The binder covers a largely hydrophobic surface of the ribosomal silencing factor RsfS, from the Cyanobacteriota/Melainabacteria group, where several strands meet neighboring loops and a helical segment. Every structure and binding outcome here comes from a computer model, not an experiment.

Target sequence: MENREKLADLEKAEGESLREQRDTSDARLAAYAAANACEEKKAKSVVVLDVSKVTLLADYFVIAGAESAAQVRAIVDNVDDKLRGLGSKPKSIEGKGEGRWVLLDFGHVIVHVLQEKERSFYKIEQFWNHALIVDRQDWVQD

Starting binder, 84 residues: MSEEEVKRIREEIREKIEEILKRGEITEEEIEELQELLREVGRENFLKEMAEMIREDEGTNPGIIPILMFLDPKLVVEFMKEMQ

The two are predicted to dock like this:
């Protein structure tokens, strides 16, 4: 009897944690799709960061580099198309007209697409703890 | 908000960011503290402080951008306009 109550409590807590993990898992799938969409357009140095334990703003950042404003826009368009196909609509897309640094805000996933000269100048990898980086093998599609 | 209060908060932001840049790491607590200061001083004044830090120190503070990425997703785009 007491064991059943403890089991029920544990299952309820796991259910609540799994619900939060399921929300994070939806974000993970969207982040992975975004990363692959970046690579389809030959983005440079695509990185997926699990930031869920560092900030409340999002669960994942996806960062991709490009050689030109035109490539930035092509990557952005493909990410937008692919994530809409998964049912993820952006809350906003910022910076697209200029094509230097574009942000796509999908809520739990934030995608940054920027020209490589901006990426190098601002040293944006400086604070990325390697433990936050999702191994490419985990997200890349064949 | 008075100019003196804005100046005080901007100094606090600068000090915190300088510590983070020197250490090369940012913690969740530091992100939350900077988010509160951002709310208090407003986005325009926050980004002006960031821009001043970069202008004063030739490229030694461009690590400010990674910090902005953790604070508010739109700040980076707004910052690029400020630096223009």
């Amino acid at each position: 009897m007491e064991n059943r109550e403890k089991l029920a409590d544990l299952e309820k807590a796991e259910g609540e944690s799994l619900r939060e993990q399921r929300d994070t898992s939806d974000a993970r799938l969207a982040a992975y799709a975004a990363a692959n969409a970046c690579e389809e357009k030959k983005a440079k140095s695509v990185v997926v960061l699990d930031v869920s334990k560092v900030t409340l703003l999002a669960d994942y950042f996806v960062i991709a580099g490009a050689e030109s404003a035109a490539q930035v826009r092509a990557i952005v368009d493909n990410v937008d198309d692919k994530l809409r196909g998964l049912g993820s609509k952006p809350k906003s897309i910022e910076g697209k007209g200029e094509g230097r640094w574009v942000l796509l805000d999908f809520g739990h996933v934030i995608v940054h697409v920027l020209q490589e000269k901006e990426r190098s100048f601002y040293k944006i990898e400086q604070f990325w703890n390697h433990a936050l980086i999702v191994d490419r093998q985990d997200w890349v599609q064949d | 908000m008075s100019e003196e209060e804005v100046k005080r908060i901007r100094e606090e932001i600068r000090e915190k960011i300088e510590e983070i840049l020197k250490r090369g790491e940012i913690t969740e607590e530091e992100i939350e503290e900077l988010q509160e200061l951002l709310r208090e001083v407003g986005r325009e004044n926050f980004l002006k402080e960031m821009a001043e830090m970069i202008r004063e120190d030739e490229g030694t503070n461009p690590g400010i951008i990674p910090i902005l990425m953790f604070l508010d997703p739109k700040l980076v785009v707004e910052f690029m306009k400020e630096m223009q």

The target's strands present F61, E94, W101, L103 and H112, its loops add V54, T55, I124, F127 and W128, and Y122 lies in a helix. The binder meets them mainly with its fourth and fifth helices. All swaps are in the binder, and each variant is compared with the parent, the best design so far.

## Variant 1: position 70

The swap is F to K at position 70, in helix 4. The phenylalanine rests against target V51, V54, F61 and W128, and its backbone hydrogen-bonds to T55. The variant is predicted to bind worse and is dropped. The model cannot place it with confidence, probably because a charged amine is costly to bury in such a greasy pocket.

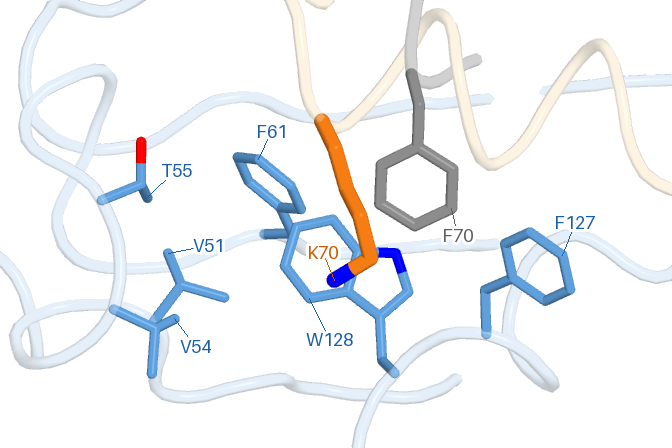
F to K at position 70 near target V51, V54, F61 and W128, with the old side chain gray, the new one orange and target residues blue. Only one of the repeated predictions is pictured each time, with dashes for its possible hydrogen bonds; the discussion ignores those that don't recur across predictions.

## Variant 2: position 62

Next is P to N at position 62, a loop residue lying against target Y122 and K123. This swap is predicted to be beneficial, and the variant becomes the parent. The asparagine only grazes F121, Y122 and K123, but binder P66 and M69 now reach target W128, and binder I26 replaces L21 on F127. Removing the rigid proline may let helix 4 settle differently.

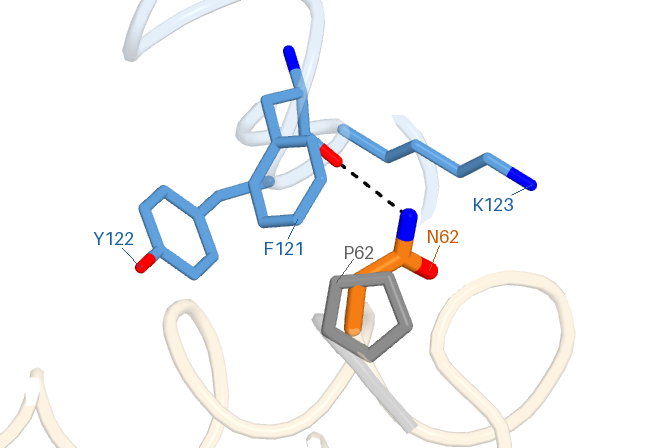
P to N at position 62, beside target F121, Y122 and K123.

## Variant 3: positions 28 and 74

This variant combines E to D at position 28, which touches target V54 from helix 2, with K to T at position 74, which salt-bridges to target E94 from helix 5. It scores below the parent. D28 hardly reaches V54, and T74 loses the bridge and just brushes L103. Either shortening could be responsible, and neither is kept.

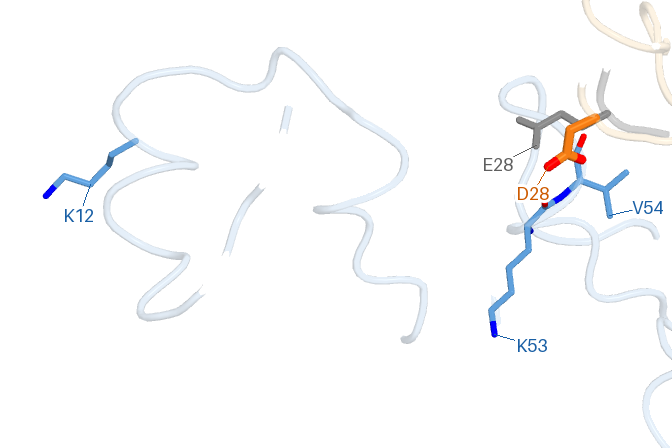
E to D at position 28, with target K12, K53 and V54.

## Variant 4: position 31

In helix 2, the swap is I to K at position 31, where isoleucine leans on target V54. The result is predicted to be deleterious, so the parent stays. The lysine hydrogen-bonds to T55 and the V54 backbone, while binder M69 loses target F61. The new bonds probably fail to repay the loss of hydrophobic packing.

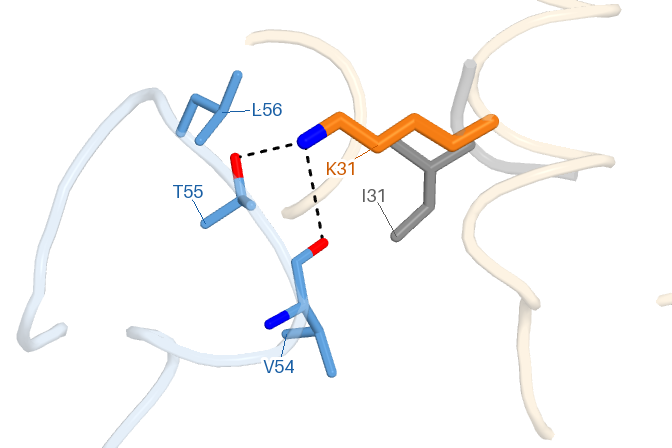
I to K at position 31, next to target V54, T55 and L56.

## Variant 5: positions 28, 72 and 77

Three swaps arrive together: E to M at position 28, D to Y at position 72 and V to E at position 77. The old residues touch target V54, L57 (faintly) and E94, respectively. Predicted binding is far worse, and the set is discarded. With no reliable pose to inspect, the cause cannot be assigned.

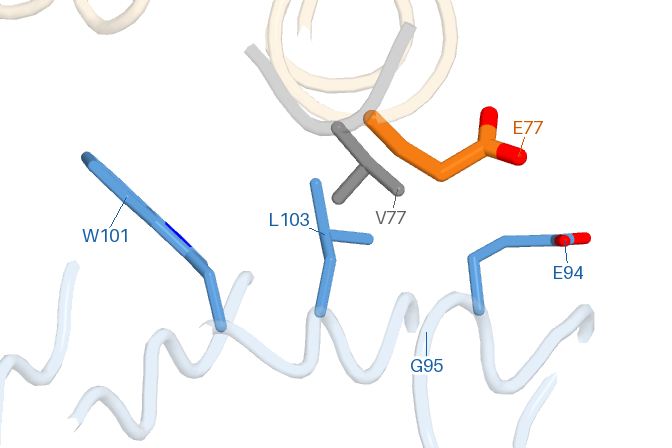
V to E at position 77, with target E94, G95, W101 and L103.

## Variant 6: position 69

The swap is M to A at position 69, where methionine reaches from helix 4 to target F61, I63, H112 and W128. It is predicted to be neutral, leaving the parent in place. Alanine barely meets L103 and H112, and the binder shifts, with its L21, E25 and I26 finding target F127, V54 and T55. That repositioning may offset the lost packing.

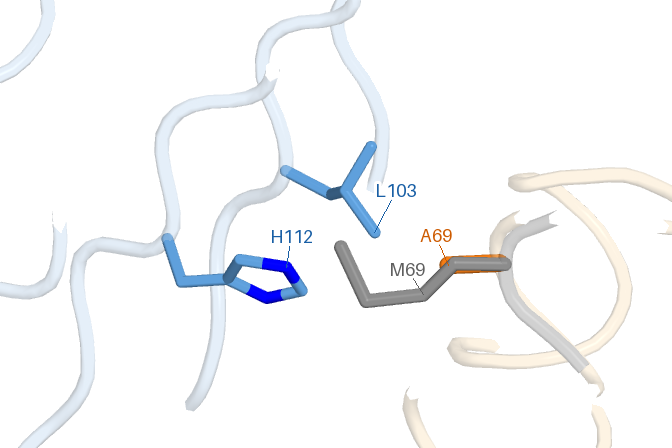
M to A at position 69 near target L103 and H112, with the old binder laid onto the new pose.

## Variant 7: positions 70 and 81

Here F to M at position 70 accompanies K to R at position 81. The phenylalanine fills the target pocket of V51, V54, T55, F61 and W128, while the lysine has no lasting contact. The pair is predicted to be advantageous, and both carry forward. M70 keeps the same partners and the backbone bond to T55, and R81 stays free. Flexible methionine may fit more comfortably, but the contacts do not explain the gain or separate the swaps.

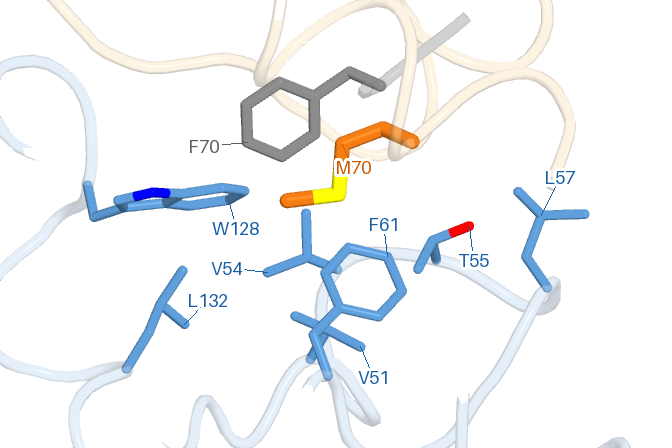
F to M at position 70, among target V51, V54, T55, F61 and W128.

## Variant 8: position 76

In helix 5, the swap is V to M at position 76, which sits against target W101. The variant scores far below the parent and is set aside. Methionine still touches W101, and binder R81 gains a salt bridge to target E94, though binder M70 loses its packing on T55. These changes hardly explain so large a drop; perhaps the longer side chain crowds the strands.

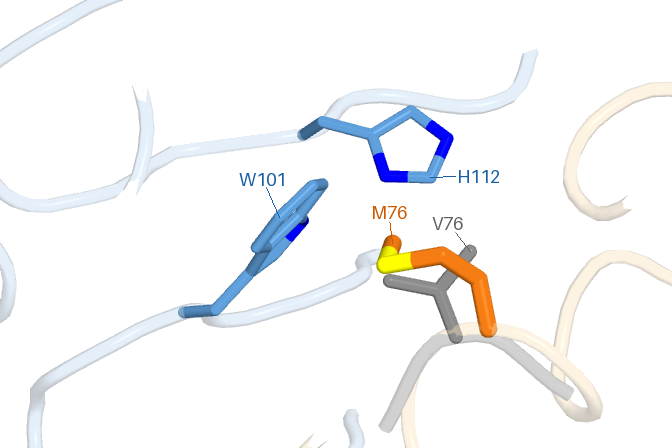
V to M at position 76, beside target W101 and H112.

## Variant 9: positions 62, 66 and 70

The swaps are N to V at position 62, P to T at position 66 and M to F at position 70. N62 touches target Y122, P66 contacts I124, F127 and W128, and M70 occupies its pocket. Together they are predicted to be severely damaging, and none is kept. V62 moves to K123, T66 loses I124, and F70 misses V51 and the T55 hydrogen bond. Binder I20 and I26 also leave target F127, suggesting a general loosening that no single swap can be blamed for.

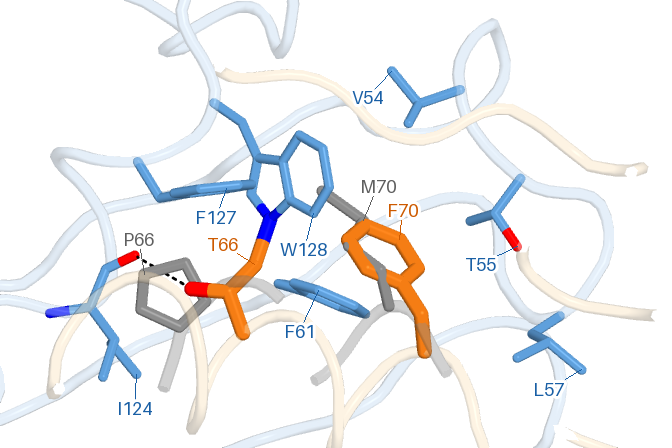
M to F at position 70 and P to T at position 66, with target V54, F61, I124, F127 and W128.

## Variant 10: positions 61 and 69

This variant pairs N to Y at position 61, a loop residue without steady contacts, with M to H at position 69, which touches target F61, I63, W101, H112 and W128. It is predicted to bind worse, and the parent stands. Binder Y61 remains unengaged. H69 hydrogen-bonds to target H112 and W128 but gives up I63 and W101, and helix 2 loses V54. A polar ring may suit this nonpolar hollow poorly, although that swap is not isolated.

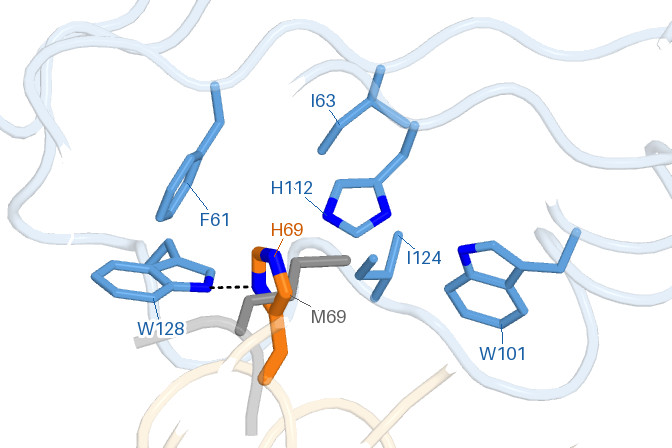
M to H at position 69, among target F61, W101, H112 and W128.

## Variant 11: positions 67 and 81

I to M at position 67 comes with R to H at position 81. The isoleucine rests on target F127, and the arginine has no regular partner. The combination scores below the parent and is dropped. M67 makes no steady contact, and H81 merely skims target E98. Lost packing on F127 is a plausible cause, though the histidine may contribute.

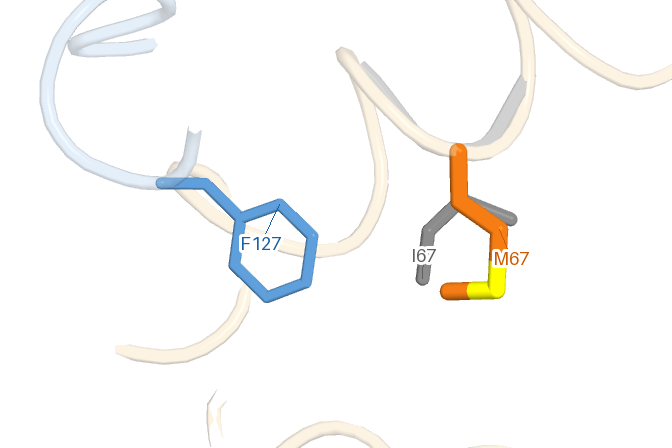
I to M at position 67, near target F127.

## Variant 12: positions 29, 69 and 76

The swaps are E to L at position 29, M to N at position 69 and V to Q at position 76. E29 has no steady contact, M69 fills its hollow, and V76 meets target W101. The variant is predicted to bind far worse and is not kept. The pose shifts: N69 retains only target F61, Q76 grazes W101, L103 and H112, and L29 stays free. Placing amides against this hydrophobic face is a likely cost.

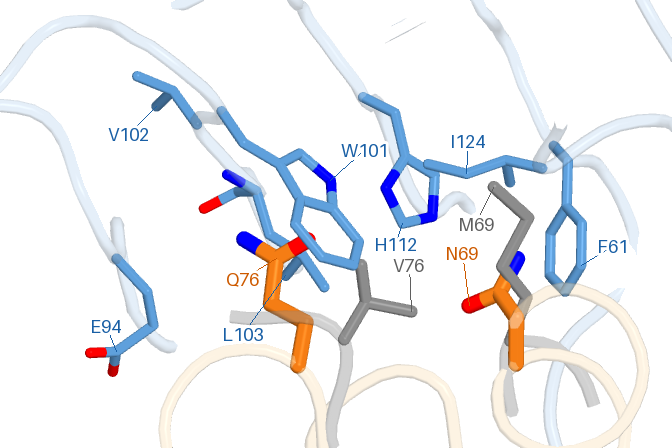
M to N at position 69 and V to Q at position 76, with target F61, W101, L103 and H112.

## Variant 13: positions 26, 69 and 71

Here the swaps are I to L at position 26, M to T at position 69 and L to Y at position 71. I26 touches target F127, M69 sits in the hollow, and L71 brushes L57. The set is predicted to be strongly deleterious, so the parent remains. T69 keeps only target F61, Y71 still just brushes L57, and binder L26 and I67 both lose F127. Since alanine is tolerated at 69, polarity there or the lost F127 packing seems likelier than size alone.

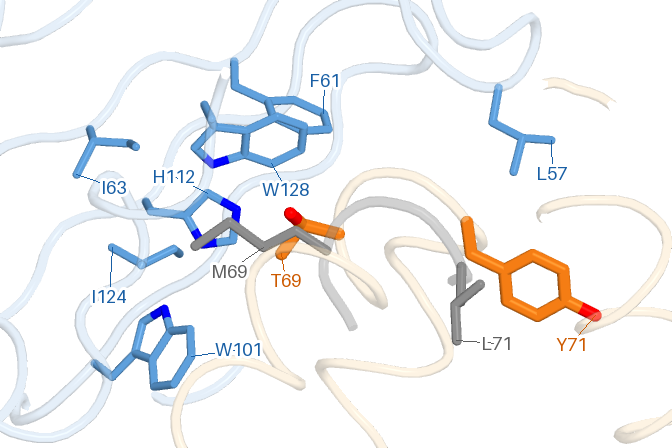
M to T at position 69 and L to Y at position 71, with target L57, F61, H112 and W128.

## Variant 14: position 77

V to E at position 77 now appears alone, replacing a valine that lies against target E94. It scores far below the parent and is dropped. The glutamate sits close to the like-charged E94, and the binder's I26, E28 and I31 lose target F127 and V54. In this parent, repulsion without a compensating partner may unsettle the interface.

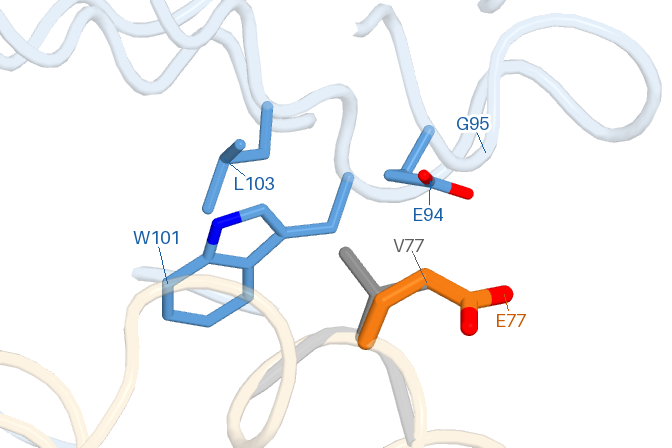
V to E at position 77, beside target E94, G95, W101 and L103.

## Variant 15: positions 65 and 73

This variant joins I to V at position 65, which contacts target W101, Y122 and I124, with P to T at position 73, which touches L57. It is predicted to bind better and becomes the parent. V65 keeps W101 and Y122, while T73 meets L103 and D105. Binder M69, V76 and F79 gain target I124, L103 and W101, respectively, although K74 loses its bridge to E94. The pair may seat helix 5 more snugly on the strands.

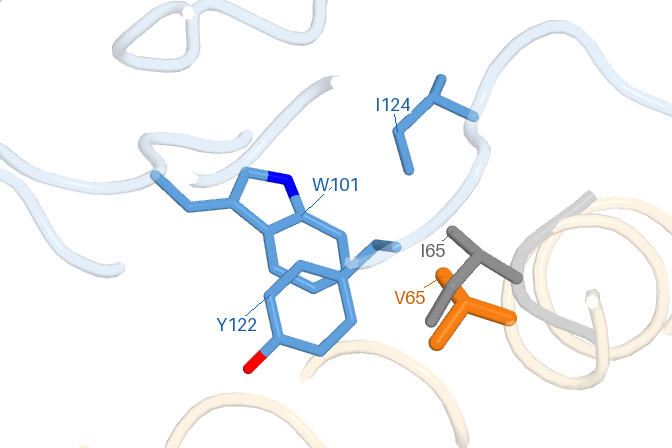
I to V at position 65, with target W101, Y122 and I124.

## Variant 16: positions 25, 31 and 77

The swaps are E to Y at position 25, I to V at position 31 and V to E at position 77. E25 skims target F127, I31 rests on V54, and V77 on E94. The combination is predicted to be beneficial, and all three are kept. Y25 still only skims F127, while V31 touches both V54 and T55. E77 lies near the like charges of E94 and D105 but now hydrogen-bonds to target S92. That bond, the altered parent or the companion swaps may explain the contrast with variant 14.

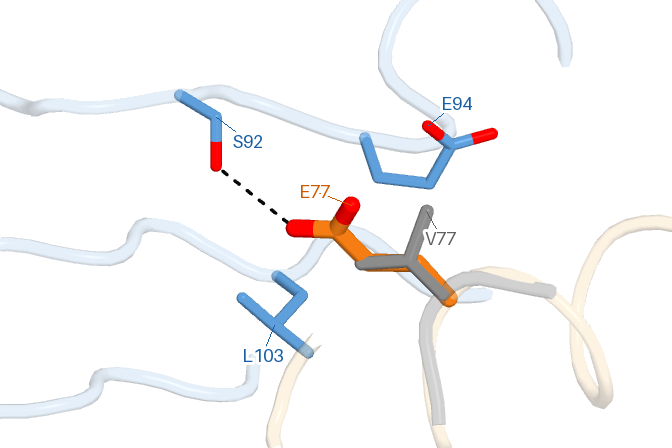
V to E at position 77, with target S92, E94 and L103.

## What the target wants

Variant 16 is the best design overall. It is predicted to bind far better than the start, with a confidently modelled interface.

Final binder: MSEEEVKRIREEIREKIEEILKRGYITEEEVEELQELLREVGRENFLKEMAEMIREDEGTNNGIVPILMMLDTKLVEEFMREMQ

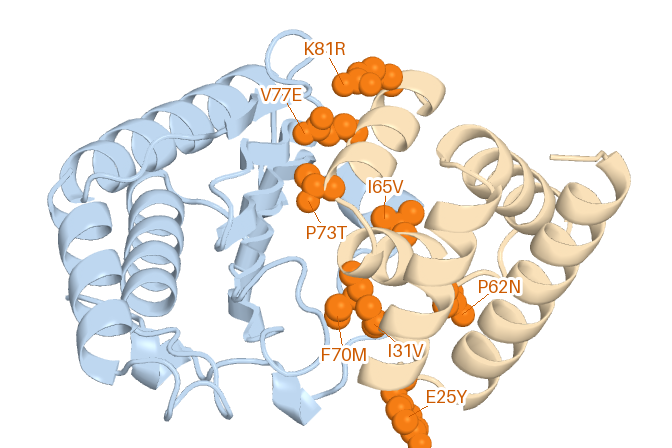
The final complex, with the target pale blue, the binder pale orange and side chains that differ from the start as orange spheres.

The predictions favor a nonpolar center on helix 4: V65 against target W101 and Y122, P66 and I67 on F127, and M69 and M70 against F61 and W128. Position 70 suits a large hydrophobic side chain whose backbone can bond to T55. Position 69 tolerates alanine, but every variant with a polar residue there scores lower, always alongside other swaps.

On helix 5, the predictions favor compact side chains, with T73 on target L103 and V76 on W101, while F79 and M80 add further cover for W101. Toward the edges, they favor a branched hydrophobic residue at 31 against target V54, I20 and L21 on F127, and asparagine over proline at 62.

They disfavor lysine at 31 or 70 and methionine at 76, and new hydrogen bonds or salt bridges do not guarantee a gain. Glutamate at 77, beside target E94, depends on context: it is predicted to be strongly damaging alone in one parent, yet belongs to the best design.